The target is beta-hydroxyacyl-(acyl-carrier-protein) dehydratase FabZ: MQLEYFQMVDRITDLDVGKRTITVESQVPETSTVFEGHFPGYPLMPGVLLTETMAQTSGWLLIALLKFERMPFLASVKEAKMRDFVKPGELLTINASLVHDGSGFAVTDANVRIGGKLKCNATLTFRHTPFPHPDLRVHMEAMAKRIGFPEQAIAHD

The starting binder is a nanobody, numbered sequentially along its chain: EVQLVESGGGLVQPGGSLRLSCAASGRTFRNYEIGWFRQAPGKGRELVASISTGRGTTYYPDSVEGRFTISRDNAKRMVYLQMNSLRAEDTAVYYCAALVYLPFFSFSLYWGQGTQVTVSS

Co-folded model of the target and the binder:
Amino acid sequence: MQLEYFQMVDRITDLDVGKRTITVESQVPETSTVFEGHFPGYPLMPGVLLTETMAQTSGWLLIALLKFERMPFLASVKEAKMRDFVKPGELLTINASLVHDGSGFAVTDANVRIGGKLKCNATLTFRHTPFPHPDLRVHMEAMAKRIGFPEQAIAHD
Amino acid sequence: EVQLVESGGGLVQPGGSLRLSCAASGRTFRNYEIGWFRQAPGKGRELVASISTGRGTTYYPDSVEGRFTISRDNAKRMVYLQMNSLRAEDTAVYYCAALVYLPFFSFSLYWGQGTQVTVSS
Repeated sequence: MQLEYFQMVDRITDLDVGKRTITVESQVPETSTVFEGHFPGYPLMPGVLLTETMAQTSGWLLIALLKFERMPFLASVKEAKMRDFVKPGELLTINASLVHDGSGFAVTDANVRIGGKLKCNATLTFRHTPFPHPDLRVHMEAMAKRIGFPEQAIAHD
Repeated sequence: EVQLVESGGGLVQPGGSLRLSCAASGRTFRNYEIGWFRQAPGKGRELVASISTGRGTTYYPDSVEGRFTISRDNAKRMVYLQMNSLRAEDTAVYYCAALVYLPFFSFSLYWGQGTQVTVSS
């Protein structure tokens, strides 16, 4: 993860299009300018960045289900619950599942776990838009390959 | 606004080497995820290397892995593509592209103008 740069997803460990689920693994950095301010002497992942992590994980699931034909963007977050602290150096497992699919929108449930222990969860609503530029789709497909998307998930029609 | 300028393209024989450079403008170059793409005549753009934000994790497709190396120098705002063992199939216009992560699964995308690489005997 690069917290200052909103790069929150390191690697996809599982993507199941049939079950409409995704699992992501991300390494919290040992040091970050974020931890210098949040909090001096007691560094913790900010809740807003954990929410962003769940949003990006959900976004990668949704774009795979949309076959890269439309781009999901986060419209709302509901019932975000920060249940325990997340510290520097910890390895996150992030799960997301499609809960509800509608015309031009989707709802996901997502959670963050460390060693199987639940740290936070949220319900997220996305709206689907056309790609603003076909070159963005090409770059998004390249990013997907870098984080471990299976080739068949990108090339599915 | 981000501006990208590629250089280092040219004519090279099969088996030869070439180094492409991408000069980037912008306030926080470290925020950019950089990709090198190529486009042969009549084909779509194809990724040939990418490097993530910060110190940079790399990715290569199978077609170039072991032959191409991407690197970045954040202090100089430069990204490089070292191309070795070049083949005729590598003939294309090579583009540098920058992607900036934004919150809420959003992105800003910038492209360079391209530099021609021609591999022929």

Every structure and effect described here comes from computational prediction, and nothing has been measured in a laboratory.

## Round 1: CDR3 position 109

The change p.Leu109Val leaves predicted binding about the same. The binder's Leu109 lies against Asp135, Leu136 and His139 in a target helix, whereas the shorter valine reaches only His139. Leucine's extra reach apparently adds little, and the starting design remains the running best.

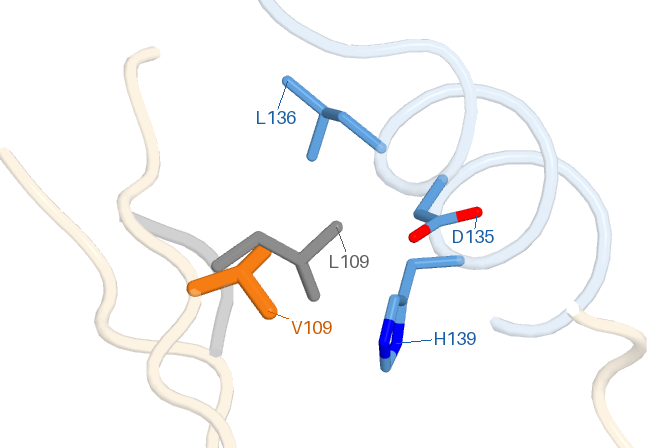
The p.Leu109Val change beside target Asp135, Leu136 and His139, with the old side chain gray, the new one orange and target residues blue. In every panel, a dashed line is a polar contact in that particular model; only those that persist from model to model count as bonds in the text.

## Round 2: CDR1 position 30

With p.Arg30Ser, the predicted effect is neutral. The binder's Arg30 rests on Tyr5 in a target loop, and the small serine makes no lasting contact with FabZ. That contact therefore seems dispensable. The change is not kept.

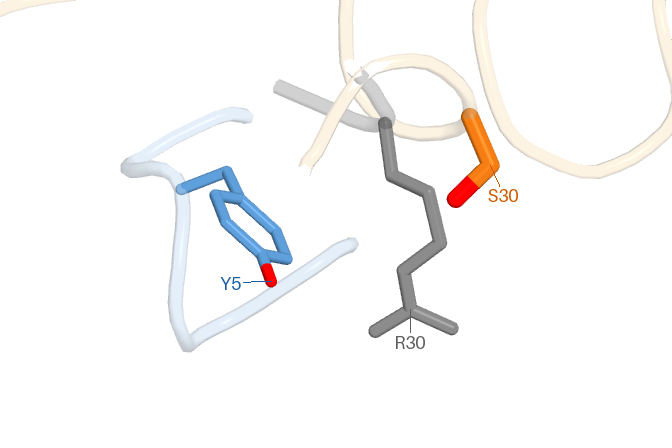
The p.Arg30Ser change near target Tyr5.

## Round 3: positions 34 and 109

The double variant p.Ile34Met/p.Leu109Arg is a much poorer predicted binder. Ile34, in CDR1, has no consistent target contact, while Leu109 meets target Asp135, Leu136 and His139. The variant cannot be placed reliably on FabZ, so its new contacts are unknown. Neither change can be singled out as the cause, and both are set aside.

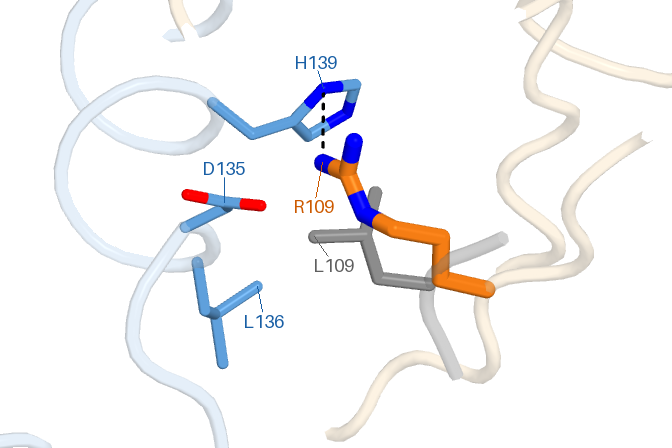
The p.Leu109Arg change with target Asp135, Leu136 and His139.

## Round 4: CDR1 position 33

For p.Glu33Ser, the predicted effect is negative. The binder's Glu33 touches target Met143 and forms a salt bridge with Arg146 on the same helix. Serine is short and uncharged, and the modelled complex becomes uncertain. Loss of the charge pair is a plausible reason, and Glu33 stays.

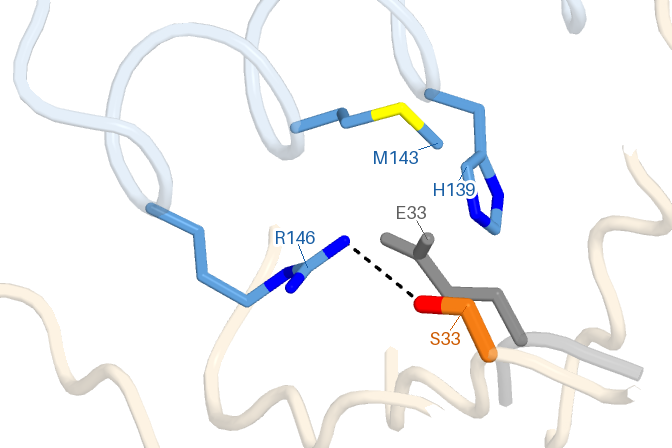
The p.Glu33Ser change with target His139, Met143 and Arg146.

## Round 5: CDR2 position 59

Introducing p.Tyr59Lys gives a far poorer predicted binder. The binder's Tyr59 lies against target Lys145 and Arg146, both positively charged. Lysine removes the broad aromatic surface and would bring a like charge to this patch, which may explain why no dependable binding arrangement emerges. The tyrosine is retained.

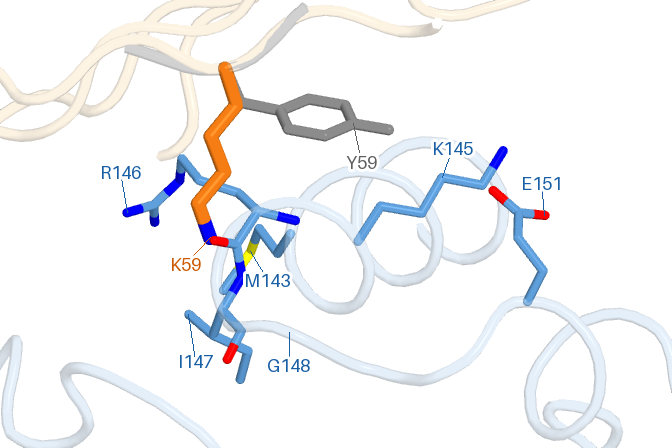
The p.Tyr59Lys variant laid onto the earlier design's pose, near target residues including Lys145 and Arg146.

## Round 6: CDR1 position 30

Predicted binding is essentially unchanged by p.Arg30Tyr. The new ring contacts target Tyr5, as the arginine does. With charged, small and aromatic residues all faring alike, this binder position appears tolerant, and the running best keeps Arg30.

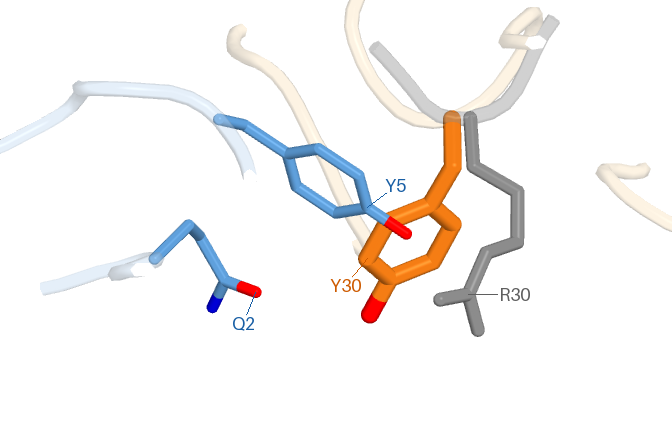
The p.Arg30Tyr change beside target Gln2 and Tyr5.

## Round 7: CDR3 position 104

The p.Phe104Leu variant is a poorer predicted binder. The binder's Phe104 hydrogen-bonds through its backbone to target Glu52 and leans against Leu74, on a target strand. With leucine, the binder's placement is uncertain. Its branched side chain may sit awkwardly where the backbone approaches the target, although the contacts do not establish this. The change is dropped.

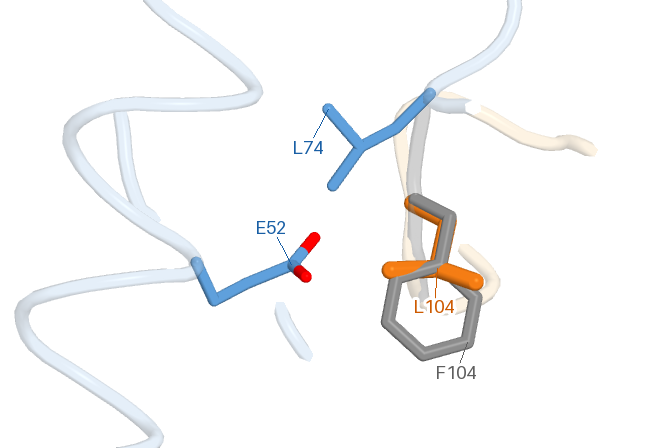
The p.Phe104Leu change beside target Glu52 and Leu74.

## Round 8: positions 32 and 109

The predicted effect of p.Tyr32Leu/p.Leu109Arg is strongly negative. Tyr32, in CDR1, makes no persistent contact with FabZ, while Leu109 sits against the target helix at Asp135, Leu136 and His139. No reliable complex is obtained, and the original contacts do not explain the drop. Arg109 is shared with round 3, but it is not tested alone. The starting design remains the running best.

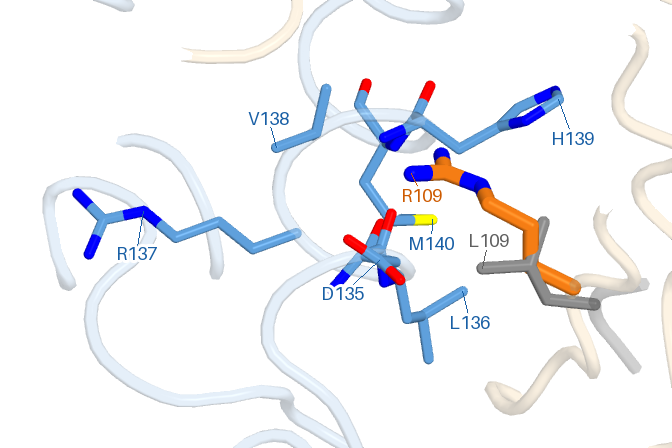
The p.Leu109Arg change, with the variant laid onto the earlier design's pose, near target Asp135 to Met140.

## Round 9: CDR3 position 101

With p.Tyr101Asp, the nanobody is a much poorer predicted binder. Its Tyr101 spans two parts of the target, touching Phe6 and Gln7 in a loop and Met143 in a helix, and it hydrogen-bonds to Arg146. The aspartate variant has no well-defined position on FabZ. Although an acid could in principle pair with Arg146, aspartate is probably too short and polar to replace the ring. Tyr101 stays.

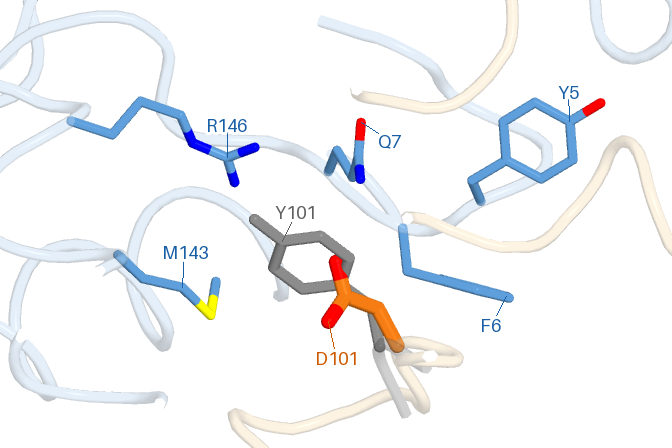
The p.Tyr101Asp change among target Tyr5, Phe6, Gln7, Met143 and Arg146.

## Round 10: CDR3 position 104

The change p.Phe104Gly yields a better predicted binder. Glycine keeps the backbone hydrogen bond to target Glu52, and a backbone-to-backbone hydrogen bond with Leu74 replaces phenylalanine's packing against that residue. Having no side chain, glycine probably lets the loop bend and approach the target strand in a way that neither phenylalanine nor leucine allows. This design becomes the running best.

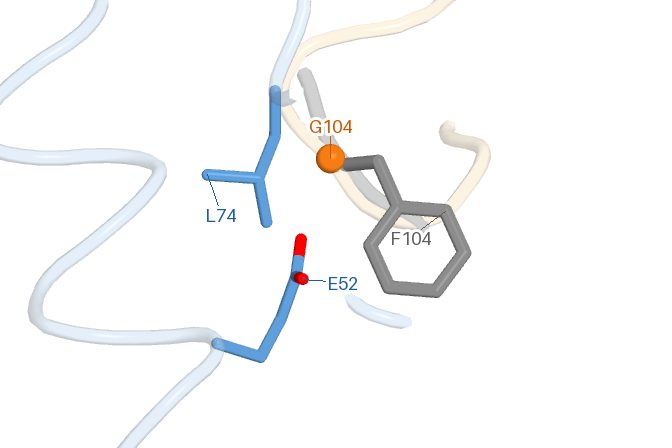
The p.Phe104Gly change beside target Glu52 and Leu74.

## Round 11: CDR2 position 54

Adding p.Gly54Arg to the running best has no appreciable predicted effect. The binder's Gly54 only grazes target Gln2 and Tyr5, and arginine settles against Gln2. Contact with this chain end, which may be mobile, seems to offer little, and the change is not carried forward.

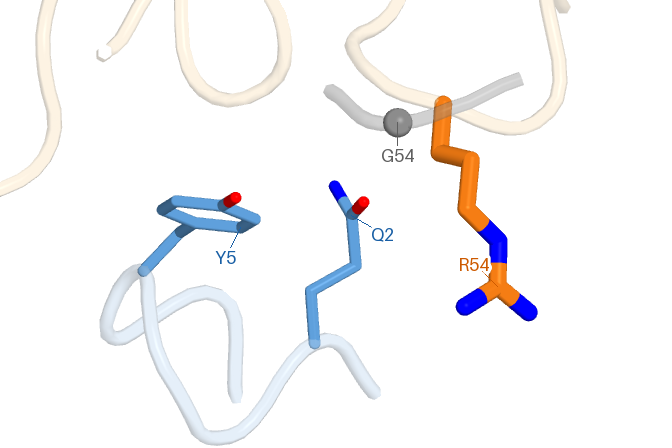
The p.Gly54Arg change near target Gln2 and Tyr5.

## Round 12: CDR1 position 33

For p.Glu33Tyr, the predicted effect is large and negative. Like serine, tyrosine cannot reproduce the salt bridge from the binder's Glu33 to target Arg146, and the complex again becomes uncertain. Its bulk may also crowd the helix near Met143, which would account for the greater penalty. The glutamate is kept.

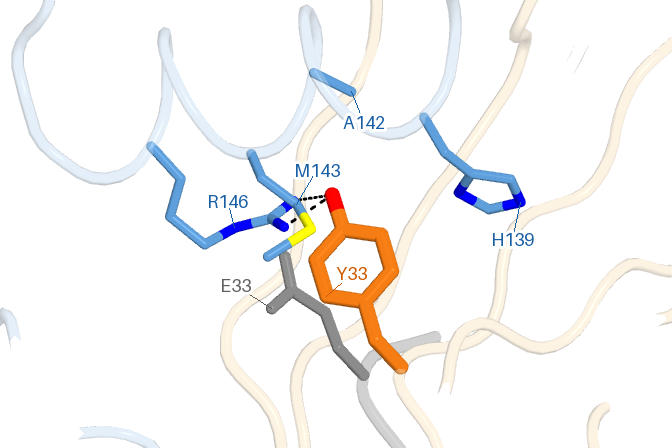
The p.Glu33Tyr change with target His139, Ala142, Met143 and Arg146.

## Round 13: CDR3 position 105

The p.Phe105Asn variant is a far poorer predicted binder. The binder's Phe105 occupies a largely hydrophobic pocket formed by target Gln56, Gly59, Trp60, Ile63, Met71, Pro72 and Met140. A small polar amide would leave that space underfilled and be costly to bury. Consistent with the loss of an anchor, the variant cannot be positioned with confidence, and Phe105 remains.

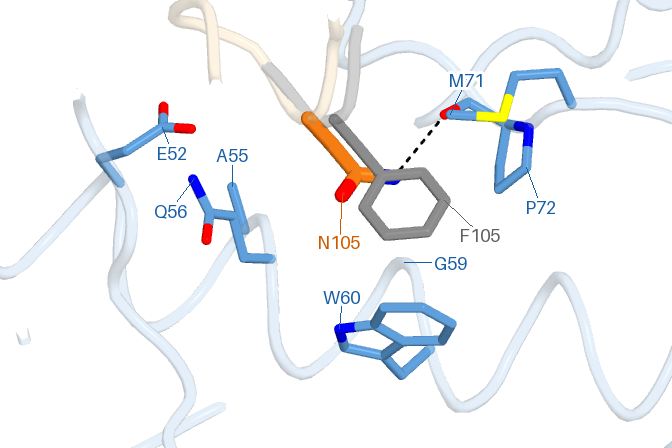
The p.Phe105Asn change among target residues including Gln56, Gly59, Trp60, Met71 and Pro72.

## Round 14: positions 32 and 109

Made on the running best, which now carries Gly104, p.Tyr32Leu/p.Leu109Arg has a positive predicted effect. Leu32, like the tyrosine, forms no lasting target contact. Arg109 preserves leucine's contacts with target Asp135, Leu136 and His139, extends to His133 and makes a salt bridge with Asp135.

Elsewhere, the binder's Glu33 gains packing against target Arg146, Thr53 gains a backbone hydrogen bond to Gln7, and Trp111 reaches Val138. The binder's Arg45 loses its own salt bridge with Asp135, and Phe37 loses contact with His139.

The same pair fares very differently in round 8, where the only difference is Phe104. Gly104 may seat CDR3 in a way that accommodates these changes. Neither can be credited individually, and both enter the running best.

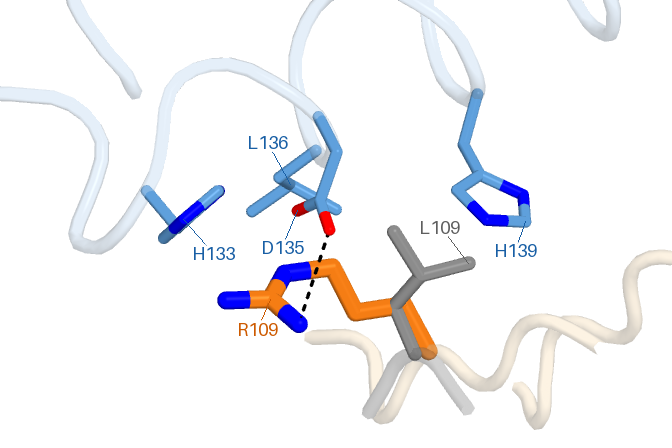
The p.Leu109Arg change with target His133, Asp135, Leu136 and His139.

## Round 15: CDR3 position 100

With p.Val100Lys, the design is a better predicted binder. Neither valine nor lysine holds a contact with FabZ, so direct contacts do not explain the gain. An influence on the shape of CDR3 or on surface charge is possible. The change is kept.

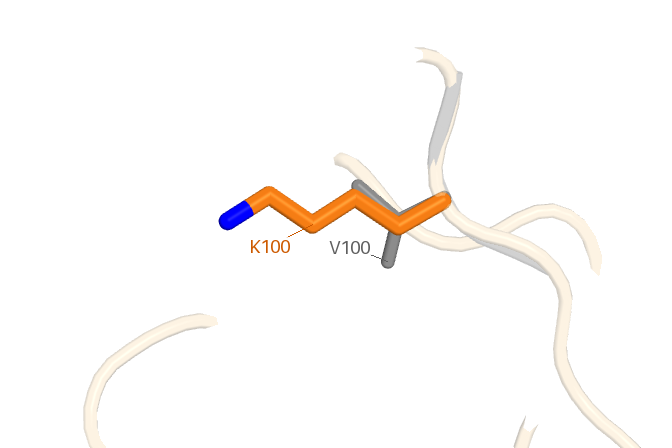
The p.Val100Lys change, with no target residue close enough to be drawn.

## What the predictions favor

The best design overall carries p.Tyr32Leu/p.Val100Lys/p.Phe104Gly/p.Leu109Arg. It is a far better predicted binder than the starting nanobody, and its interface is modelled with confidence.

Its sequence is: EVQLVESGGGLVQPGGSLRLSCAASGRTFRNLEIGWFRQAPGKGRELVASISTGRGTTYYPDSVEGRFTISRDNAKRMVYLQMNSLRAEDTAVYYCAALKYLPGFSFSRYWGQGTQVTVSS

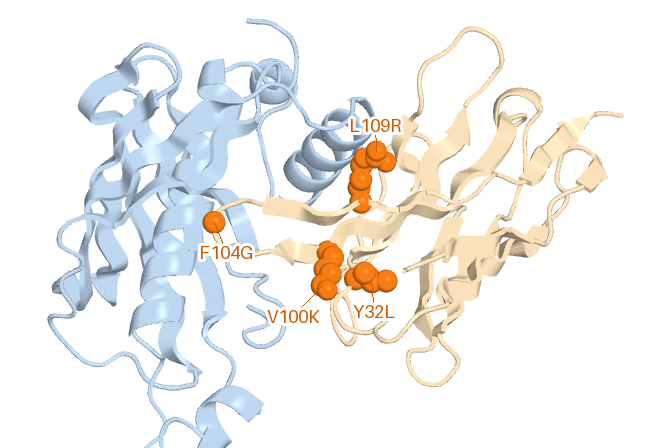
The final complex, with the target pale blue, the binder pale orange and side chains that differ from the start as orange spheres.

The predictions favor a binder whose CDR3 places a large hydrophobic ring, Phe105, in the target pocket around Trp60, with Phe107 alongside against target Met71, Met140 and Met143. At binder position 104 they favor glycine, whose backbone hydrogen-bonds to target Glu52 and Leu74.

The region around target Arg146 is best served, among the variants tried, by an acid at binder position 33 and tyrosines at 59 and 101. Arginine at 109 suits the surface near target Asp135 when accompanied by Leu32 and Gly104, although its salt bridge does not persist in the final model. Lys100 is favored without touching FabZ, while binder positions 30 and 54 appear tolerant.

The changes to avoid, on these predictions, are small polar residues in place of the binder's Tyr101 or Phe105, leucine at 104, loss of the acid at 33, and a positive charge at 59 facing the target's Lys145 and Arg146.